Mutations in an antibody Fv modelled against a GCN5-like N-acetyltransferase

The target is a GCN5-like N-acetyltransferase from Bacillota, possibly a single domain of a longer protein. The site is a patch of helix, loop and strand in which charged side chains lie beside exposed nonpolar ones. Every structure and every effect on binding described here is a computed prediction, not a measurement.

Target sequence: MRGLKGKTEVALSGKIDEADLKEILAEHDLAVRGDVSDYVVLKIDGRLCAAGRLVLSGRNCFHLEVFGVRGELRGRGIGGLLLSEIIKRPWKYCREAEGGGDYKSYRLTTVARGGAAGFYEKHGFRAFSFAALPPPYNTQCDDCPDRETCRPLPMVLEKER

Starting heavy and light variable domains: VH: EVKLLESGGGLVQPGGSLKLSCAASGFTFSDYTMNWVRQAPGKGLEWIGEIGALSGTINYTPSLKDKFIISRDNAKNTLYLQMIKVRSEDTALYYCVRFEYYVPEFDSWGQGTLVTVSA VL: QAVVTQESALTTSPGETVTLTCRSSTGAIGEWNDPNWVQEKPDHLFTGLIGGTSNRVPGVPARFSGSLIGDKAALTITGAQTEDEAIYFCALRIFNRWVFGGGTKLTVL

Here is the predicted structure of the unmutated complex.
């Protein structure tokens, strides 16, 4: 873990996190979508460093809708820490899965942009068809004017506990 | 035109080693996931493994994991298969196969190189 | 250990429609398995036909189509031709690996 010190915590966001969450998402040209408490956050010594939004997209299927690291902290392995924890226990970080079922096997999906596909591949994701993404994500890029420059790549990880 | 040319096959004794190569041309090699697949005489296809285009992640058929080492050299447009401690069951045609990431498809196959393991 | 099962042999006639199927021991086949179809002709000439369930590899004749039917993946040849006599393999992505079926020998008489 490159250059990191302090106590690392990964948890679902709370109302106290709203200002920091808005700040991180704004750095990525994103607004908070839905309830502010639906985000998974990584904190180091209480400082919010990275965030994601994980939704239940089907039986034992999760979609990582949002994923971002504070700009000044990128390149230090923080994204990998957060993603690794999400992969290990996605039901813990998705309020729709709270009190949930038996996750002996499960699937995570996302849409990687630009150079991010290699990051996801290192964590066990692979490319797959847009048609195989759960709705509405299977058509989210159909009309995007930036598609050729963004080069969105749907990716999936299947895991057995 | 996409071309995949396997080489390095031949006769090898049980317990020996062999390194196969696949020379690629007609496409940007580094953009594609590459695969090794084999076919024993009179048998179907067996996927050996892949090496990813995005980060170089390598996956194998579990039973073959300790017998083979897949690698690639993007500067030379070449895929490799190192075979270790070969057995008679490893006699097969070995194919280099290109995988198109955005459609998910095995789109181009080489002609194969024959490995014969004989005592 | 995942097993992918295909019909061992099928016979059809020129002009007929024939459907080959592919089944997984792990459960119903879905789009996430990225079903692929590959043709083998003599002497060990392999050609990719279909990937991602239904996407035709460039240059493959339009008579070849791929789909999901119930719990299975399917390759349909609409208007079979004598040159379609071949062995057809399906491949499925199961977790972090590809698993090939045993192949279907199609005879066209």
């Amino acid at each position: 873990m490159r250059g990191l010190k302090g106590k690392t915590e990964v948890a679902l966001s709370g109302k106290i996190d709203e200002a920091d969450l808005k700040e991180i998402l704004a750095e990525h040209d994103l607004a908070v979508r839905g309830d502010v408490s639906d985000y998974v956050v990584l904190k180091i010594d209480g400082r919010l460093c990275a965030a994601g939004r994980l939704v239940l997209s089907g039986r034992n299927c999760f979609h990582l809708e949002v994923f971002g690291v504070r700009g000044e902290l990128r390149g230090r392995g923080i994204g990998g820490l957060l993603l690794s924890e999400i992969i290990k226990r996605p039901w813990k970080y998705c309020r729709e899965a709270e009190g949930g079922g038996d996750y002996k096997s499960y699937r995570l999906t996302t849409v990687a942009r630009g150079g991010a596909a290699g990051f996801y591949e290192k964590h066990g994701f692979r490319a797959f068809s847009f048609a195989a993404l759960p709705p509405p994500y299977n058509t989210q890029c159909d009309d995007c004017p930036d598609r050729e420059t963004c080069r969105p790549l749907p990716m999936v990880l299947e895991k057995e506990r | 035109e996409v071309k995949l040319l396997e080489s390095g096959g031949g006769l090898v004794q049980p317990g020996g080693s062999l390194k196969l190569s696949c020379a690629a041309s007609g496409f940007t090699f580094s953009d594609y996931t590459m695969n090794w697949v084999r076919q024993a005489p009179g048998k179907g296809l067996e996927w050996i493994g892949e090496i990813g285009a995005l980060s170089g992640t390598i996956n194998y058929t579990p039973s073959l994991k300790d017998k083979f080492i897949i690698s690639r050299d993007n500067a030379k447009n070449t895929l490799y298969l190192q075979m270790i401690k070969v057995r008679s069951e490893d006699t097969a045609l070995y194919y280099c196969v290109r995988f198109e990431y955005y459609v998910p498809e095995f789109d181009s196959w080489g002609q194969g190189t024959l490995v014969t393991v004989s005592a | 250990q995942a097993v992918v099962t295909q019909e061992s042999a099928l016979t059809t006639s020129p002009g007929e429609t024939v459907t080959l199927t592919c089944r997984s021991s792990t459960g119903a086949i879905g789009e996430w398995n990225d079903p692929n179809w590959v043709q083998e002709k003599p002497d060990h000439l392999f050609t990719g036909l279909i990937g991602g369930t239904s996407n035709r590899v460039p240059g493959v004749p339009a008579r070849f189509s791929g789909s999901l039917i119930g719990d299975k993946a399917a390759l349909t040849i609409t208007g079979a031709q004598t040159e379609d006599e071949a062995i057809y393999f399906c491949a499925l992505r199961i977790f972090n690996r590809w698993v090939f079926g045993g192949g279907t020998k199609l005879t066209v008489l």

Residues are numbered sequentially along each chain, not by an antibody scheme. In the starting design, heavy CDR-H2 wraps around target E121 on a helix, and heavy CDR-H3 lies against target A127, F128 and L153. Light CDR-L1 and CDR-L3 surround target R126 and reach the nearby strands. Each step is made on, and compared with, the parent sequence, meaning the best design up to that point.

Step 1 combines heavy L54→F/heavy Y102→R/light W32→I. Beforehand, heavy L54 touches target A117, E121 and L153, heavy Y102 touches target L153, and light W32 rests on target R107 while its backbone hydrogen-bonds to target R126. The variant is a better predicted binder and becomes the parent sequence. Heavy F54 keeps the leucine's contacts and adds target G118, and light I32 keeps the tryptophan's and adds target F128 and V156. Heavy R102 finds no consistent partner. Elsewhere, light E31 reaches target A131, and light F95 loses a backbone hydrogen bond to target E158. Improved nonpolar fit is a plausible cause, although no single mutation can be credited.

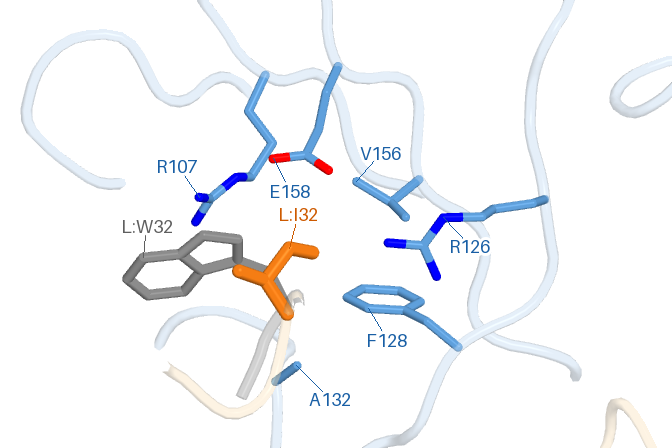
Light W32→I beside target R107, R126, F128 and V156, with the old side chain in gray, the new one in orange and target residues in blue. Each close-up shows one of several predicted models, with close polar atoms joined by dashes; only those that persist from model to model count as bonds in the text.

Step 2, light I32→G, replaces the side chain that touches target R107, F128 and V156. It is predicted to be severely damaging and is not kept. The variant cannot be placed reliably on the target, so its contacts are unknown. Glycine probably gives up nonpolar contact and may also loosen the backbone that bonds to target R126.

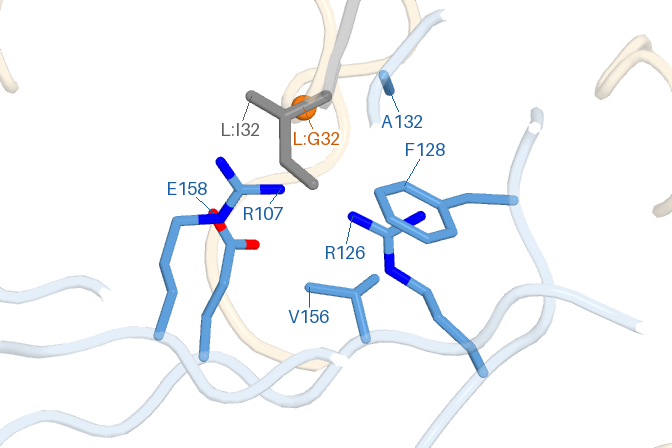
Light I32→G, shown with target R107, R126, F128 and V156.

In step 3, heavy F54→W enlarges the ring lying against target A117, G118, E121 and L153. Predicted binding is essentially unchanged, and the parent sequence retains phenylalanine. Tryptophan meets the same residues and keeps the backbone bond to target E121, although heavy G56 loses its own bond to that glutamate. The surface seems to accommodate a larger ring without offering it anything new.

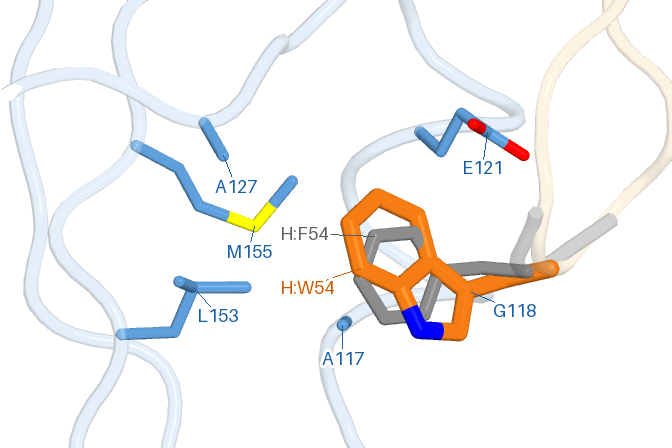
Heavy F54→W near target A117, G118, E121 and L153.

Step 4 is heavy P104→L, at a proline that in the parent sequence only grazes target S129. The mutation is predicted to strengthen binding and is carried forward. Leucine lies across target A127, F128 and S129, and the backbone of heavy A53 gains a hydrogen bond to target E121. The longer aliphatic side chain probably covers loop surface that the compact proline reaches poorly.

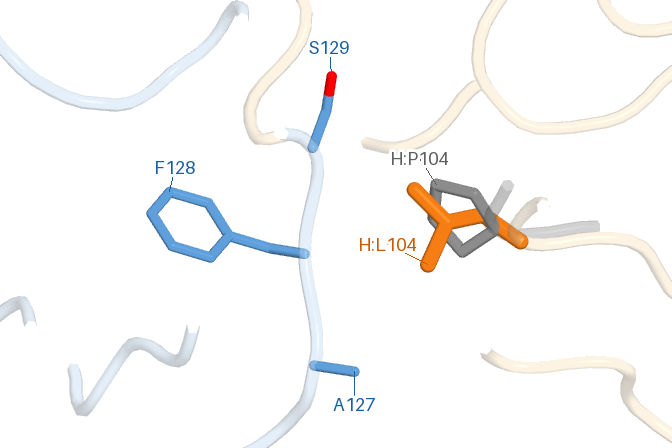
Heavy P104→L beside target A127, F128 and S129.

Step 5, light R93→Y, changes an arginine that touches target R126, with their positive charges close together. The variant is predicted to bind more weakly and is set aside. Tyrosine still touches target R126. Light N96 gains a hydrogen bond to the backbone of target E158, while light F95 loses contact with that residue. Removing a like charge might have been expected to help, and the contacts do not clearly explain the result. Arginines can stack on one another, and the salt bridge from light D34 to target R126 may offset their repulsion.

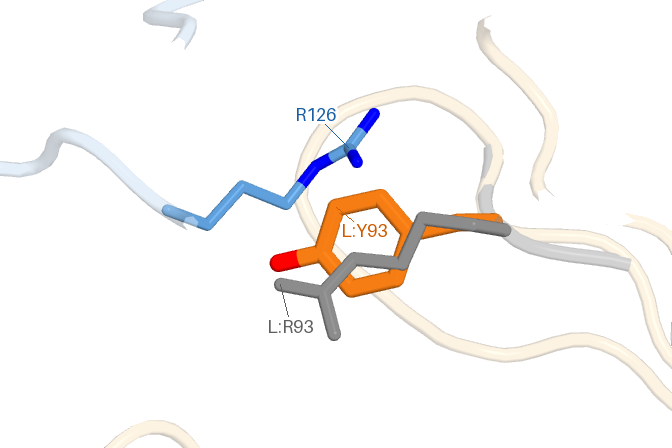
Light R93→Y next to target R126.

Step 6 makes heavy T57→V/light I32→M/light R93→T. Heavy T57 touches target E121 and hydrogen-bonds to its backbone, light I32 contacts target R107, F128, V156 and E158, and light R93 adjoins target R126. The result is a much poorer predicted binder, so the parent sequence stands. Valine touches target E121 and K122 but has no hydroxyl for the hydrogen bond. Methionine loses target F128 and V156, whereas light T93 gains a hydrogen bond to target R126. Heavy A53, heavy Y101 and light F95 also lose interactions, and light N96 again bonds to target E158. The losses presumably outweigh the gains, but their individual costs cannot be separated.

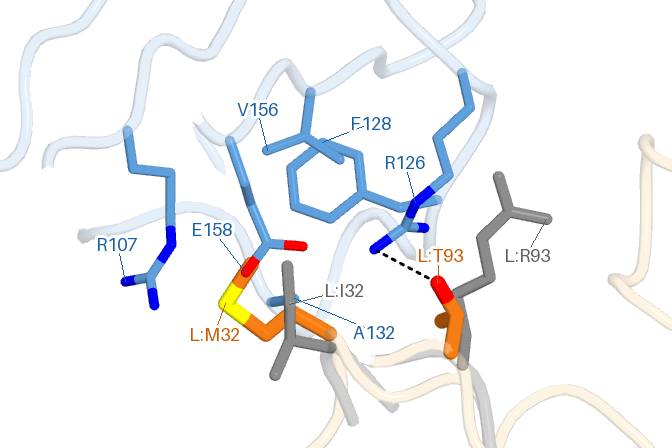
Light I32→M/light R93→T with target R107, R126, F128, V156 and E158.

Step 7 introduces heavy A53→R/light R93→F/light F95→Y. In the parent sequence, the backbone of heavy A53 bonds to target E121, light R93 meets target R126, and light F95 rests on target E158 and E160. Together the mutations are predicted to weaken binding greatly, and none is retained. No dependable arrangement of the complex emerges. Crowding of CDR-H2 by the new arginine and the loss of light R93 are both possible causes.

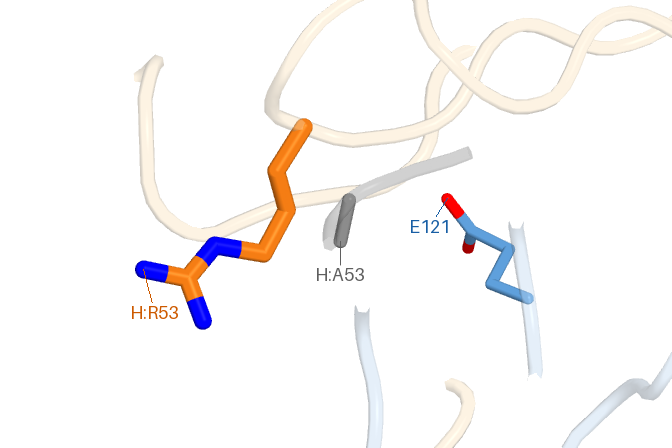
Heavy A53→R near target E121, with the variant laid onto the pose of the parent sequence.

In step 8, heavy Y101→P replaces a ring in contact with target A127 and L153. This variant is predicted to bind more tightly and becomes the parent sequence. Proline only skims those residues, and heavy A53 loses its bond to target E121. However, neighbouring heavy R102 now lies along target R151 and hydrogen-bonds to its backbone, despite their like charges. The benefit is probably indirect, with proline restricting CDR-H3 to a shape that presents the arginine to the target.

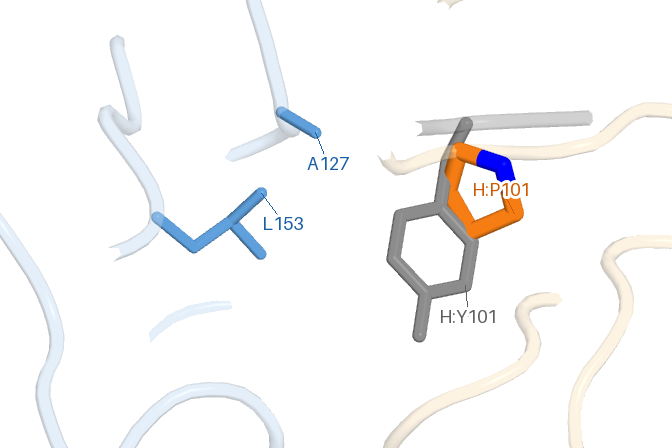
Heavy Y101→P beside target A127 and L153.

Step 9 is light I32→N. At this stage the isoleucine touches target R107 and bonds through its backbone to target R126. The mutation is predicted to be damaging, and isoleucine stays. Asparagine preserves the backbone bond but loses the contact with target R107. Taken with the glycine variant, this suggests that the position needs nonpolar bulk, which can lie against the hydrocarbon part of an arginine.

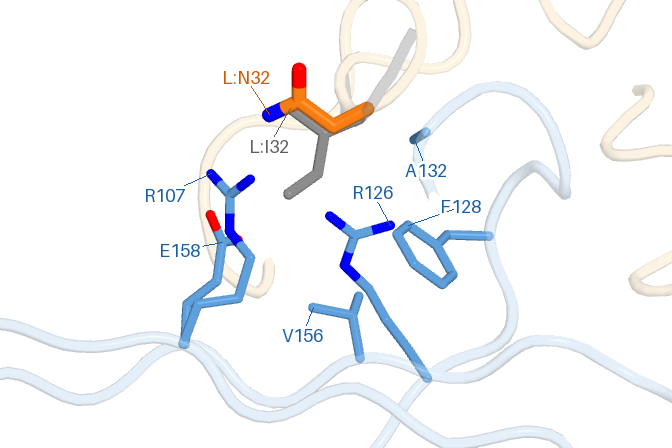
Light I32→N, shown with target R107, R126, F128 and V156.

Step 10, heavy F54→K, substitutes for the ring that now contacts target A117, E121 and L153. Binding is predicted to be far weaker, and the mutation is dropped. Although lysine could in principle pair with target E121, it scarcely reaches it. The backbone bonds from heavy positions 54, 55 and 56 to that glutamate disappear, and heavy T57 no longer rests against it. Leucine, phenylalanine and tryptophan all keep CDR-H2 engaged, so a large hydrophobic side chain probably seats the loop for hydrogen bonding.

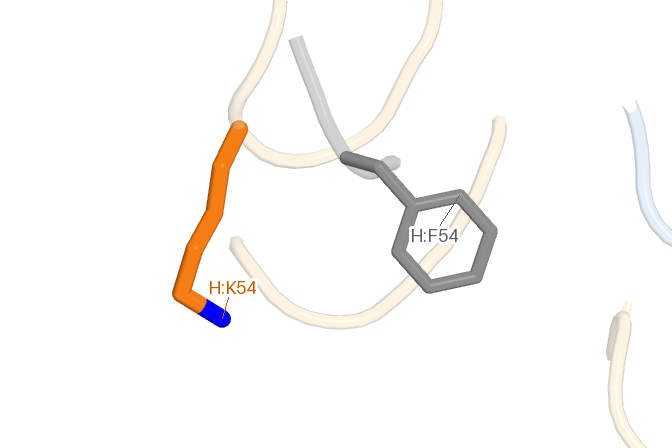
Heavy F54→K, with the parent binder laid onto the pose of the variant.

Step 11 makes light F95→L, where phenylalanine touches target E158 and E160 and its backbone bonds to target R126. The change is predicted to be tolerated, with no clear gain, and the parent sequence is unchanged. Leucine keeps both glutamate contacts but lacks the backbone bond. An aromatic ring therefore appears dispensable here.

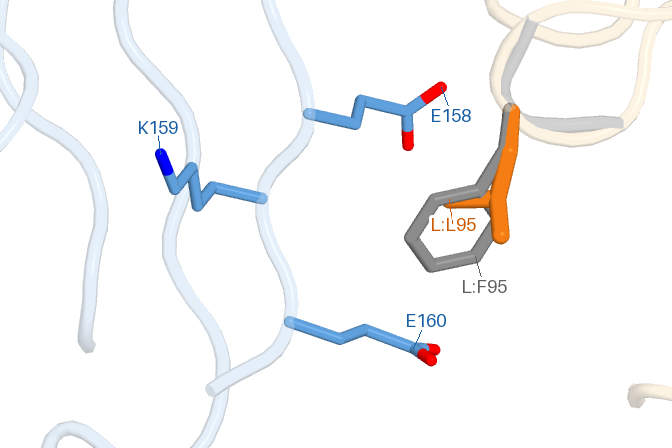
Light F95→L near target E158, K159 and E160.

Step 12 combines heavy G52→H/T57→V/L104→H. Heavy G52 makes only glancing contact with target E121, heavy T57 bonds to that residue's backbone, and heavy L104 covers target A127, F128 and S129. The variant is predicted to bind much more weakly and is discarded. Heavy H52 rests against target E121, heavy V57 touches only target K122, and heavy G56 loses its backbone bond to the glutamate. Heavy H104 keeps the leucine's contacts and adds hydrogen bonds to the backbone of target F128 and S129. Disturbance around target E121 is a likely explanation, though a cost from heavy H104 cannot be excluded.

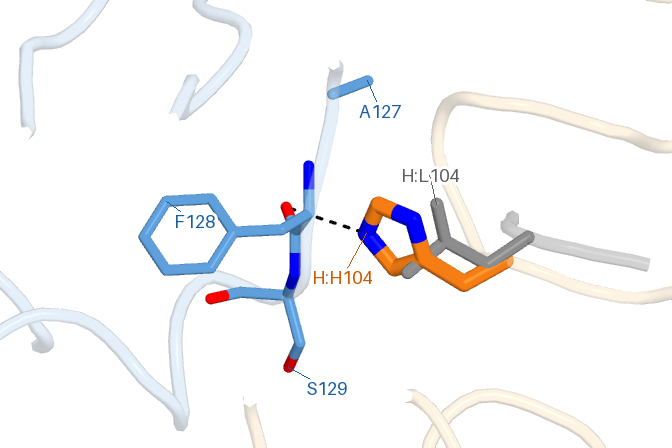
Heavy L104→H beside target A127, F128 and S129.

In step 13, light F95→Y adds a hydroxyl to the ring that meets target E158 and E160. The variant is about as good a predicted binder as the parent sequence, which is retained. Tyrosine keeps the backbone bond to target R126 and the contact with target E158, but not that with E160. This tolerance suggests that the same mutation was not, by itself, responsible for the outcome of step 7.

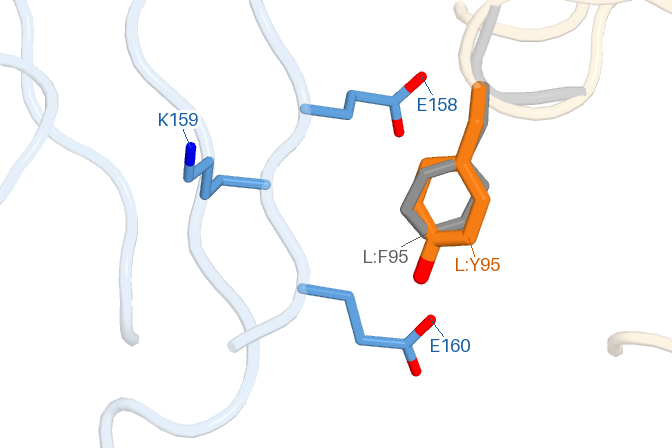
Light F95→Y near target E158, K159 and E160.

Step 14 introduces heavy S55→D/light D34→A/light F95→D. Heavy S55 touches target G118, E121 and K122, bonding to the glutamate through both side chain and backbone. Light D34 forms the salt bridge with target R126, and light F95 contacts target R126, E158 and E160. The combination is predicted to be highly damaging and is not adopted. Heavy D55 keeps its contacts except the side-chain hydrogen bond, neither mutated light residue engages the target consistently, and light E31 loses target A131. The missing salt bridge and the placement of carboxylates near target glutamates may both contribute.

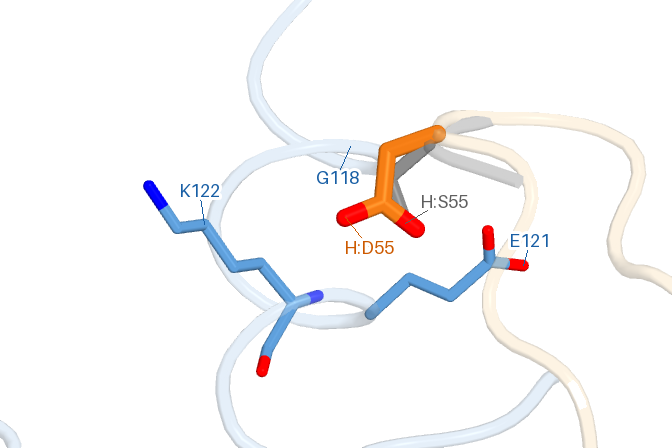
Heavy S55→D with target G118, E121 and K122.

The best design overall is that of step 8, which carries heavy L54→F/Y101→P/Y102→R/P104→L and light W32→I. It is a far better predicted binder than the starting design, and its interface is modelled with confidence.

Final sequence: VH: EVKLLESGGGLVQPGGSLKLSCAASGFTFSDYTMNWVRQAPGKGLEWIGEIGAFSGTINYTPSLKDKFIISRDNAKNTLYLQMIKVRSEDTALYYCVRFEPRVLEFDSWGQGTLVTVSA VL: QAVVTQESALTTSPGETVTLTCRSSTGAIGEINDPNWVQEKPDHLFTGLIGGTSNRVPGVPARFSGSLIGDKAALTITGAQTEDEAIYFCALRIFNRWVFGGGTKLTVL

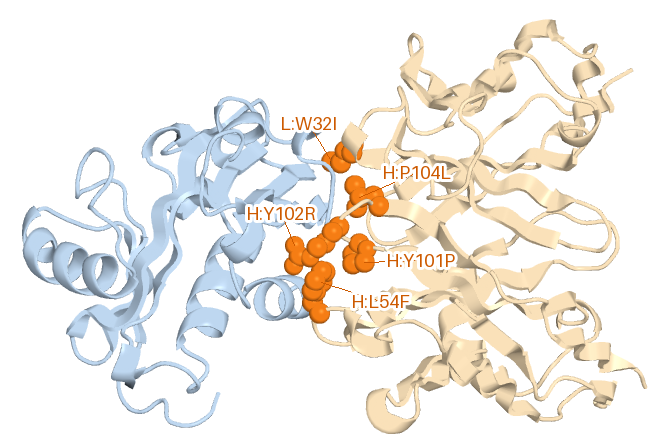
The whole final complex, with the target in pale blue, the binder in pale orange and side chains that differ from the start as orange spheres.

Against this target, the predictions favor polar networks around target E121 and R126, supported by hydrophobic side chains. At target E121 they favor a large nonpolar residue at heavy 54, with phenylalanine and tryptophan about equal, beside the hydrogen-bonding heavy S55, G56 and T57. Around target R126 they favor nonpolar bulk such as isoleucine at light 32 and arginine at light 93, with light D34 supplying a salt bridge. Light 95 accepts phenylalanine, leucine or tyrosine. In CDR-H3 they favor leucine at heavy 104 against the target loop, and proline at heavy 101, which appears to bring heavy R102 to target R151. They disfavor lysine at heavy 54, glycine or asparagine at light 32, and tyrosine at light 93. Less certainly, because the evidence comes only from combined mutations, they also disfavor bulk at heavy 52 or 53, loss of the heavy T57 hydroxyl or the light D34 charge, and acidic residues facing the target's glutamates.